# A nanobody against a Bacteroidota biotin carboxyl carrier protein

The nanobody covered a patch of strands and loops where aliphatic side chains lay among charged ones. Its target was the biotin carboxyl carrier protein subunit of acetyl-CoA carboxylase from Bacteroidota, or possibly one domain of it. All structures, and all verdicts on whether binding rose, fell or held, were computed rather than measured.

Target sequence: MKKKENKLEKLNINYSEYTTRLSSKFKERVSYKPVDKTRLMSFIPGTIIEILIAEGDKVCKGDEILVLEAMKMKNRIKSPVEGLVKSINVELNEKVPKGKVLIEIDLEA

Starting nanobody: DVQLQASGGGSVQAGGSLRLSCVASQNISSFYSMGWYRQVPGSQRERVALISRTLTSYAGSVEGRFTISRDNAKNSIYLQMNNLKPEDSAVYYCRAIKGVSYWGQGTQVTVSS

This is the structural model for those sequences.
């Protein structure tokens, strides 16, 4: 049991790190162009099995926001930025394709 | 409609403990998640603890001191708050999420040094 949790945590950290790097790079470009809101997209197809936030929530970088189950692995999706949850574009138990915008975050709190 | 009733707040000396309770008007197993948030005047509500079917999560400032738990038979969640500090003083709110967010009324926690 504890080994399974450690394995899932390790995989979750990898997804979080990747998402974080993309967000930082994207934010840098926005400082010279029209503002694009942060949109958290799925990196893989899967099923939304947990939703831990609601619209209007203030989130910090690293906060768990939802869990995506893909290929029998539970992926904890964490916020890559600090901001307010503008919209939640998914429902519990929804099957989502790669690239679906799951959550939109407004960077101005 | 979902109603949440929070209780268990009060005044305590630093280092003390309190246990908050939140009773829902319907079966809590149907919610996506539940949790506790807190607010001091002039600030936005901040997350304290969340509980869902597969996980619990805590704000860093309370990890190791607070424990969230769930009792489906009583349609309740609880927040055991140990080693309380003055900075934990706030109005604490119970929350449930099922498509939208439902909030209970607050319960005041005051920790004196």
């Amino acid at each position: 049991m504890k080994k399974k949790e450690n394995k899932l945590e390790k995989l979750n950290i990898n997804y979080s790190e990747y998402t974080t790097r993309l967000s930082s790079k994207f934010k840098e470009r926005v400082s010279y162009k029209p503002v694009d809101k942060t949109r958290l997209m799925s990196f893989i197809p899967g099923t939304i099995i947990e939703i831990l936030i609601a619209e209007g929530d203030k989130v910090c970088k690293g906060d768990e926001i939802l869990v995506l189950e893909a290929m029998k692995m539970k992926n904890r999706i964490k916020s890559p930025v600090e901001g307010l949850v503008k919209s939640i574009n998914v429902e519990l138990n929804e099957k989502v394709p790669k690239g679906k915008v799951l959550i939109e975050i407004d960077l101005e709190a | 409609d979902v109603q949440l009733q929070a209780s268990g707040g009060g005044s305590v000396q630093a280092g003390g403990s309190l246990r908050l309770s939140c009773v829902a008007s319907q079966n809590i197993s149907s919610f996506y998640s539940m949790g506790w948030y807190r607010q001091v005047p002039g600030s936005q509500r901040e997350r304290v603890a969340l509980i869902s079917r597969t996980l619990t999560s805590y704000a860093g400032s309370v990890e190791g001191r607070f424990t969230i738990s769930r009792d489906n038979a009583k349609n309740s969640i609880y927040l055991q708050m140990n080693n309380l500090k003055p900075e934990d003083s706030a109005v604490y709110y119970c929350r449930a999420i099922k498509g939208v967010s439902y909030w209970g009324q607050g319960t005041q926690v005051t920790v004196s040094s």

Residues were numbered sequentially along each chain, without an antibody scheme. The target's Ile51, Leu52, Ile53 and Leu92 offered nonpolar surface, while its Glu50, Asp57 and Glu64 offered acidic partners. Each round began from the baseline, the best design up to that point.

Round 1. Replacing binder Ser57 with Asn was likely a wash for predicted binding. This CDR2 serine had hydrogen-bonded to target Glu64, whereas asparagine found no lasting partner. The pose shifted and binder Leu55 lost its contact with target Arg76, so neither contact seemed indispensable. The baseline kept serine.

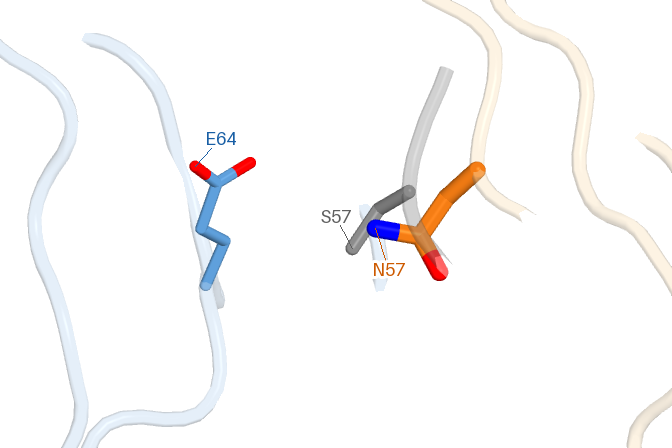
Binder Ser57 to Asn beside target Glu64, with the old side chain gray, the new one orange and target residues blue. The close-ups each come from a single predicted structure, whose polar contacts are dashed; the text goes by what most predictions agree on, which may be fewer bonds.

Round 2. With Leu55 to Asn in CDR2, the modelled interface was likely worse than the baseline's. Leucine had rested against target Leu52 and Arg76, and the variant could not be placed reliably. A polar amide probably made a poor substitute against Leu52 and the aliphatic stem of Arg76.

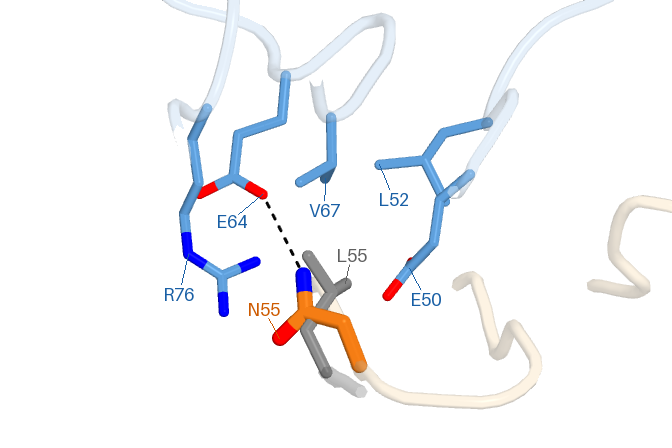
Binder Leu55 to Asn, with target Leu52, Val67 and Arg76.

Round 3. With Ser52 to Tyr in CDR2 and Arg95 to Asn in CDR3, the binder was predicted to hold the target less tightly. Serine had hydrogen-bonded to target Glu50, and arginine had formed a salt bridge with target Asp57. No dependable pose emerged; added bulk, lost charge or both could have been responsible.

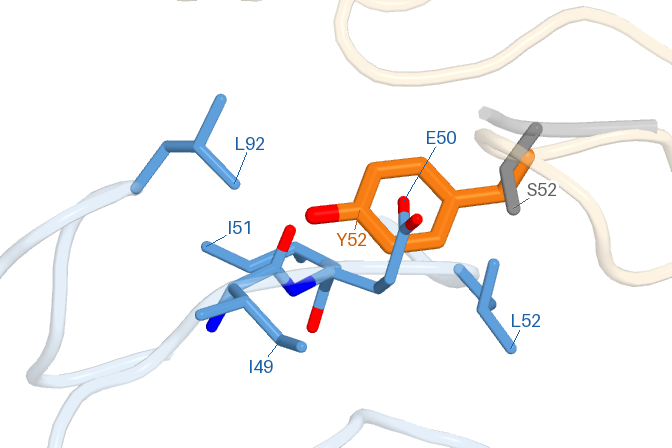
Binder Ser52 to Tyr, laid onto the baseline pose near target Glu50 and Ile51.

Round 4. Ser52 to Arg alone was a predicted setback. Arginine could in principle have paired with target Glu50, the serine's partner, but the variant's position was uncertain. The site may have had room only for a small hydrogen-bonding group, whatever the appeal of opposite charges.

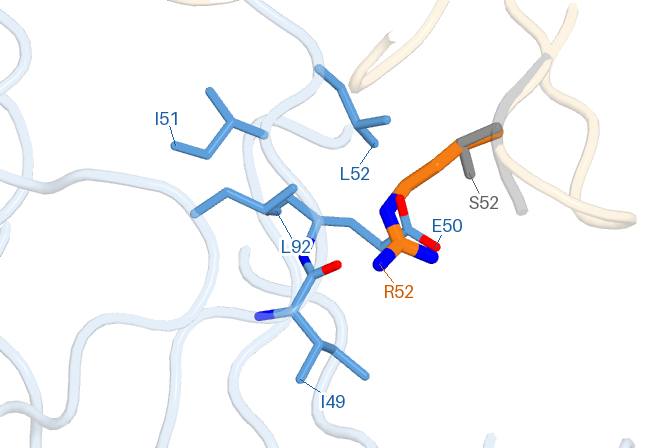
Binder Ser52 to Arg, laid onto the baseline pose near target Glu50 and Leu52.

Round 5. For Leu50 to Val in CDR2 with Ser101 to Phe in CDR3, the computed interface likely fell below the baseline's. Leucine had packed against target Leu52, while serine had only grazed target Ala54. Valine may have been too short or phenylalanine too bulky, but there was no trustworthy pose to decide between them.

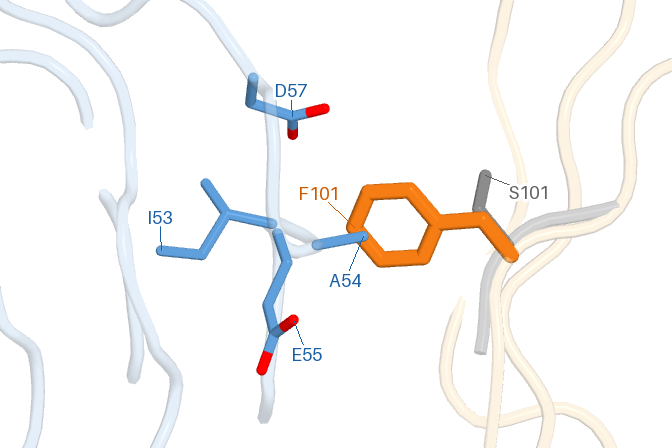
Binder Ser101 to Phe, overlaid on the baseline pose by target Ala54 and Asp57.

Round 6. With Leu55 to Tyr and Arg95 to Trp, the binder was expected to bind less avidly. Large rings replaced the leucine that met target Leu52 and Arg76 and the arginine that paired with target Asp57. Their contacts could not be established, though uncharged tryptophan could not have kept the salt bridge.

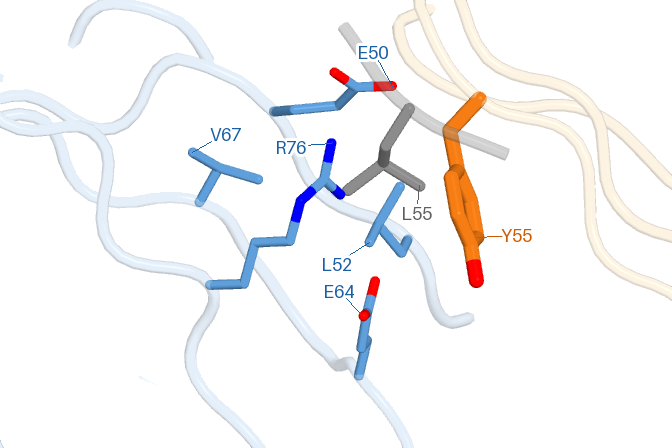
Binder Leu55 to Tyr, with target Leu52, Glu64 and Arg76.

Round 7. Ser33 to Tyr in CDR1, with Leu50 to Met and Leu55 to Ser, was likely a step back in the models. Ser33 had brushed target Ile51 and Leu52, and both binder leucines had leaned on Leu52. The variant had no clear placement. Losing nonpolar surface at position 55 may have masked anything the other replacements offered.

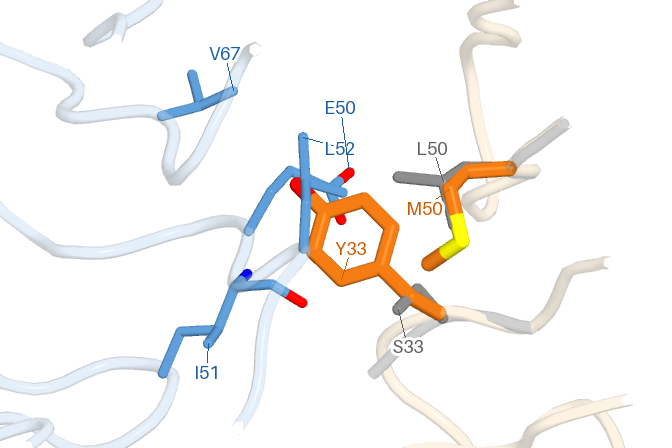
Binder Ser33 to Tyr and Leu50 to Met, overlaid on the baseline pose by target Ile51 and Leu52.

Round 8. With Ser33 to Met, the predicted interface was likely better than the baseline's. Where serine had scarcely reached target Ile51 and Leu52, methionine packed against Leu52. Its longer, flexible, nonpolar side chain probably filled space that serine had left open. Met33 entered the baseline.

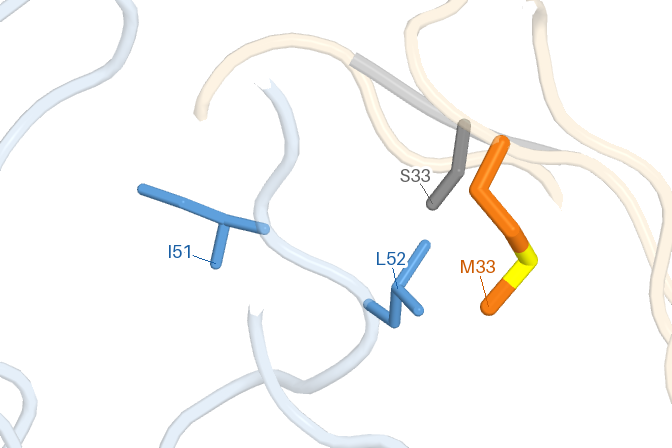
Binder Ser33 to Met, with target Ile51 and Leu52.

Round 9. With Arg95 to Ser and Ile97 to Val in CDR3, the binder was predicted to bind far more weakly. The pair removed the charge facing target Asp57 and shortened the side chain lying against target Ile53. No reliable pose remained, and the two effects could not be separated.

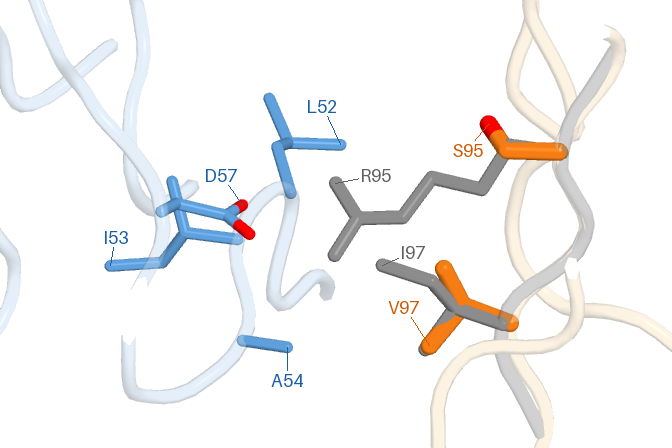
Binder Arg95 to Ser and Ile97 to Val, laid onto the baseline pose near target Ile53 and Asp57.

Round 10. Leu50 to Glu with Leu55 to His was likely a large setback for modelled binding. Both leucines had covered target Leu52 in the starting design, and the variant's contacts were unresolved. Polar groups probably suited that spot poorly, particularly a carboxylate approaching an already acidic surface.

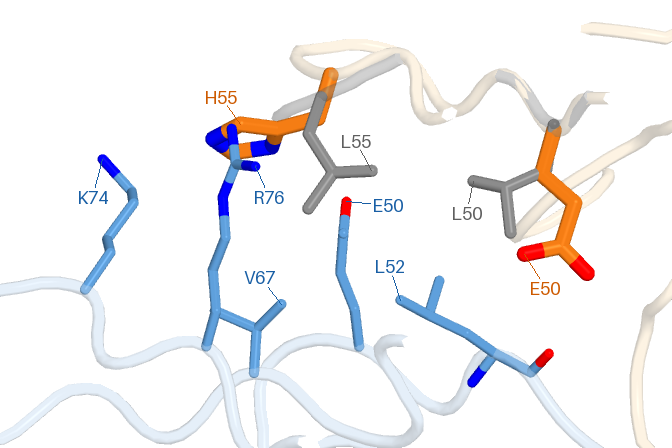
Binder Leu50 to Glu and Leu55 to His, laid onto the baseline pose near target Glu50 and Leu52.

Round 11. The computed interface for Ile97 to Ala was likely poorer than the baseline's. Isoleucine had lain against target Ile53, and the alanine variant could not be positioned with confidence. Since this replacement stood alone, it suggested that position 97 needed more nonpolar reach than a methyl group gave.

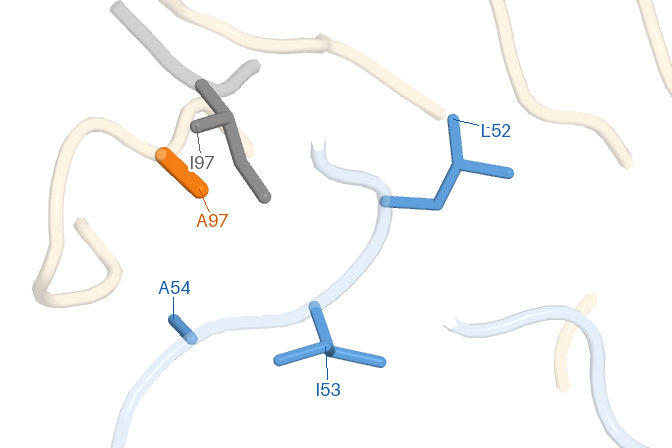
Binder Ile97 to Ala, with target Leu52, Ile53 and Ala54.

Round 12. With Arg53 to Ser, Leu55 to Val and Ile97 to Asn, the binder was expected to grip the target much less firmly. Arg53, in CDR2, had made a backbone hydrogen bond to target Glu50, which serine could in principle retain. Reduced packing at positions 55 and 97 therefore seemed the likelier cause, though no dependable pose confirmed it.

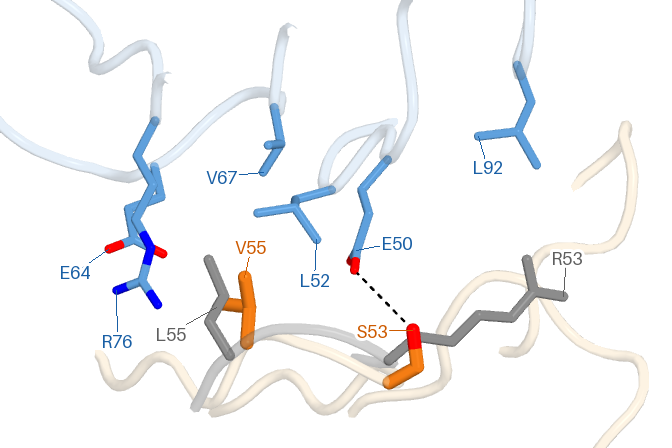
Binder Arg53 to Ser and Leu55 to Val, with target Glu50, Leu52 and Arg76.

Round 13. Ile97 to Leu with Val100 to Thr, both in CDR3, was a predicted improvement. Leucine kept the contact with target Ile53 and added target Leu52, perhaps because it branches farther from the backbone. Position 100 had no steady partner before or after, so the contacts pointed to leucine without isolating its effect. Both replacements were carried forward.

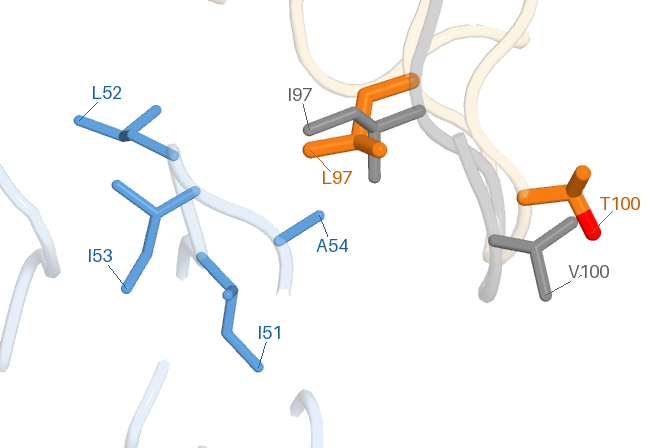
Binder Ile97 to Leu and Val100 to Thr, with target Leu52 and Ile53.

Round 14. For Leu55 to Val with Thr56 to Pro, the modelled interface was likely far worse than the baseline's. Leucine had met target Leu52 and Arg76, while threonine had only skimmed Arg76. The variant's placement was unclear. Valine may have lacked reach, and proline may have distorted the CDR2 backbone.

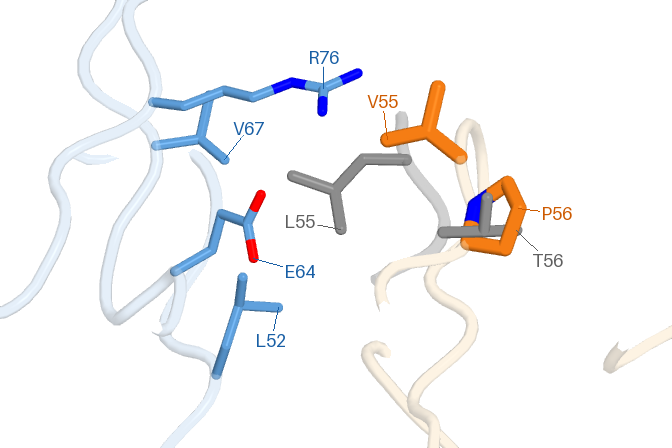
Binder Leu55 to Val and Thr56 to Pro, overlaid on the baseline pose by target Leu52 and Arg76.

Round 15. With Met33 to Phe, Thr56 to Ile and Leu97 to Phe, the binder was predicted to bind far more avidly. Phe33 stayed on target Leu52, Ile56 still only grazed target Arg76, and Phe97 traded target Leu52 and Ile53 for Ala54. Relative to the baseline, binder Gln44, Leu50 and Ser57 gained packing against target Leu84, Leu52 and Glu64, respectively. The rings may have seated the whole face more snugly, but no single replacement could be credited. All three joined the baseline.

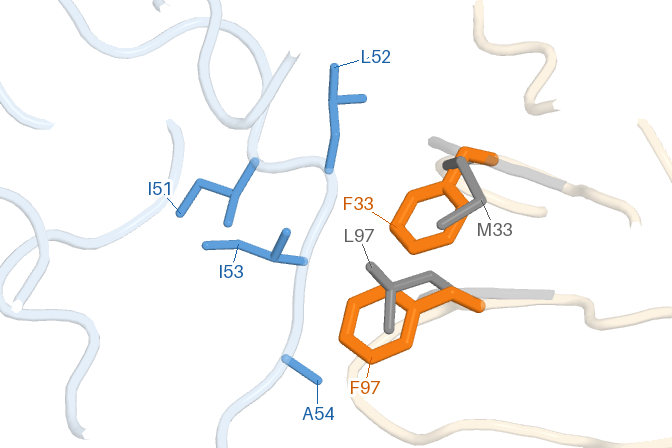
Binder Met33 to Phe and Leu97 to Phe, with target Leu52, Ile53 and Ala54.

Round 16. Ser52 to Val, Thr54 to Ile and Leu55 to Ile were together likely a major setback for computed binding. Both hydroxyl residues had hydrogen-bonded to target Glu50, Thr54 had also packed against target Glu50 and Lys74, and Leu55 had touched target Leu52, Glu64 and Arg76. No convincing pose emerged. Removing the hydroxyls probably left the Glu50 carboxylate short of partners.

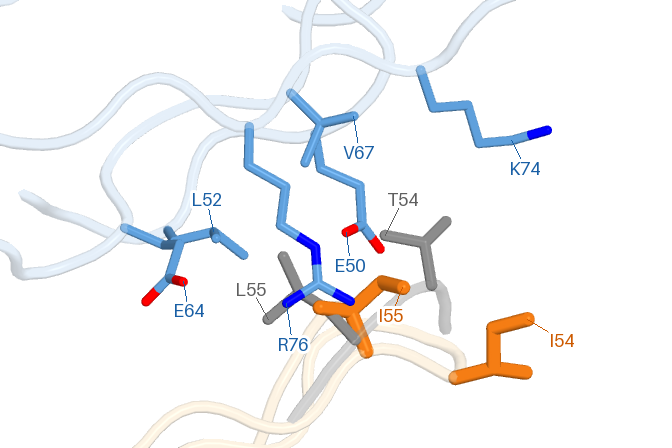
Binder Thr54 to Ile and Leu55 to Ile, laid onto the baseline pose near target Glu50, Lys74 and Arg76.

The best design came from round 15 and differed from the start by Ser33 to Phe, Thr56 to Ile, Ile97 to Phe and Val100 to Thr. It was predicted to bind far better than the starting nanobody, with a confidently modelled interface.

Final nanobody: DVQLQASGGGSVQAGGSLRLSCVASQNISSFYFMGWYRQVPGSQRERVALISRTLISYAGSVEGRFTISRDNAKNSIYLQMNNLKPEDSAVYYCRAFKGTSYWGQGTQVTVSS

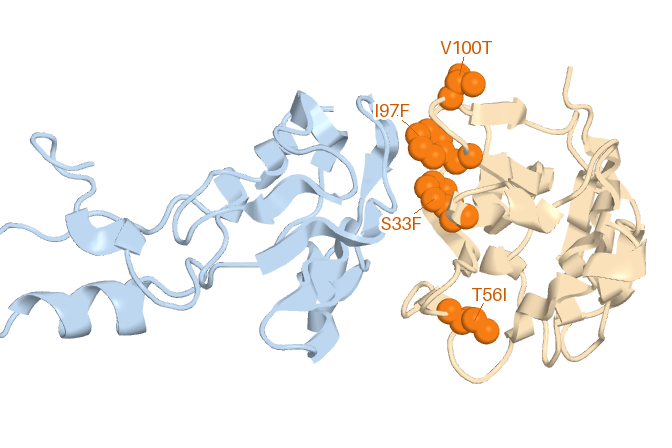
The final complex, with the target pale blue, the binder pale orange and side chains that differ from the start as orange spheres.

The predictions favored nonpolar cover over target Leu52 through Ala54. Binder positions 33 and 97 did best with large hydrophobic side chains, phenylalanine at both in the best combination, alongside leucines at 50 and 55. Every variant that replaced Leu55 fared worse, although only asparagine was tested alone.

Around that core, the predictions favored small hydroxyl residues at binder positions 52 and 54 for target Glu50, and arginine at 95 for target Asp57, though positions 54 and 95 were only ever changed in combinations. The framework also took part in the final model: binder Gln44 lay against target Lys58 and Leu84, binder Glu46 paired with Lys58, and binder Arg47 hydrogen-bonded to the target backbone. Binder position 57 tolerated asparagine. The models argued against bulk at binder position 52, polar or shorter side chains at 50, 55 and 97, and removing the partners of target Glu50 and Asp57.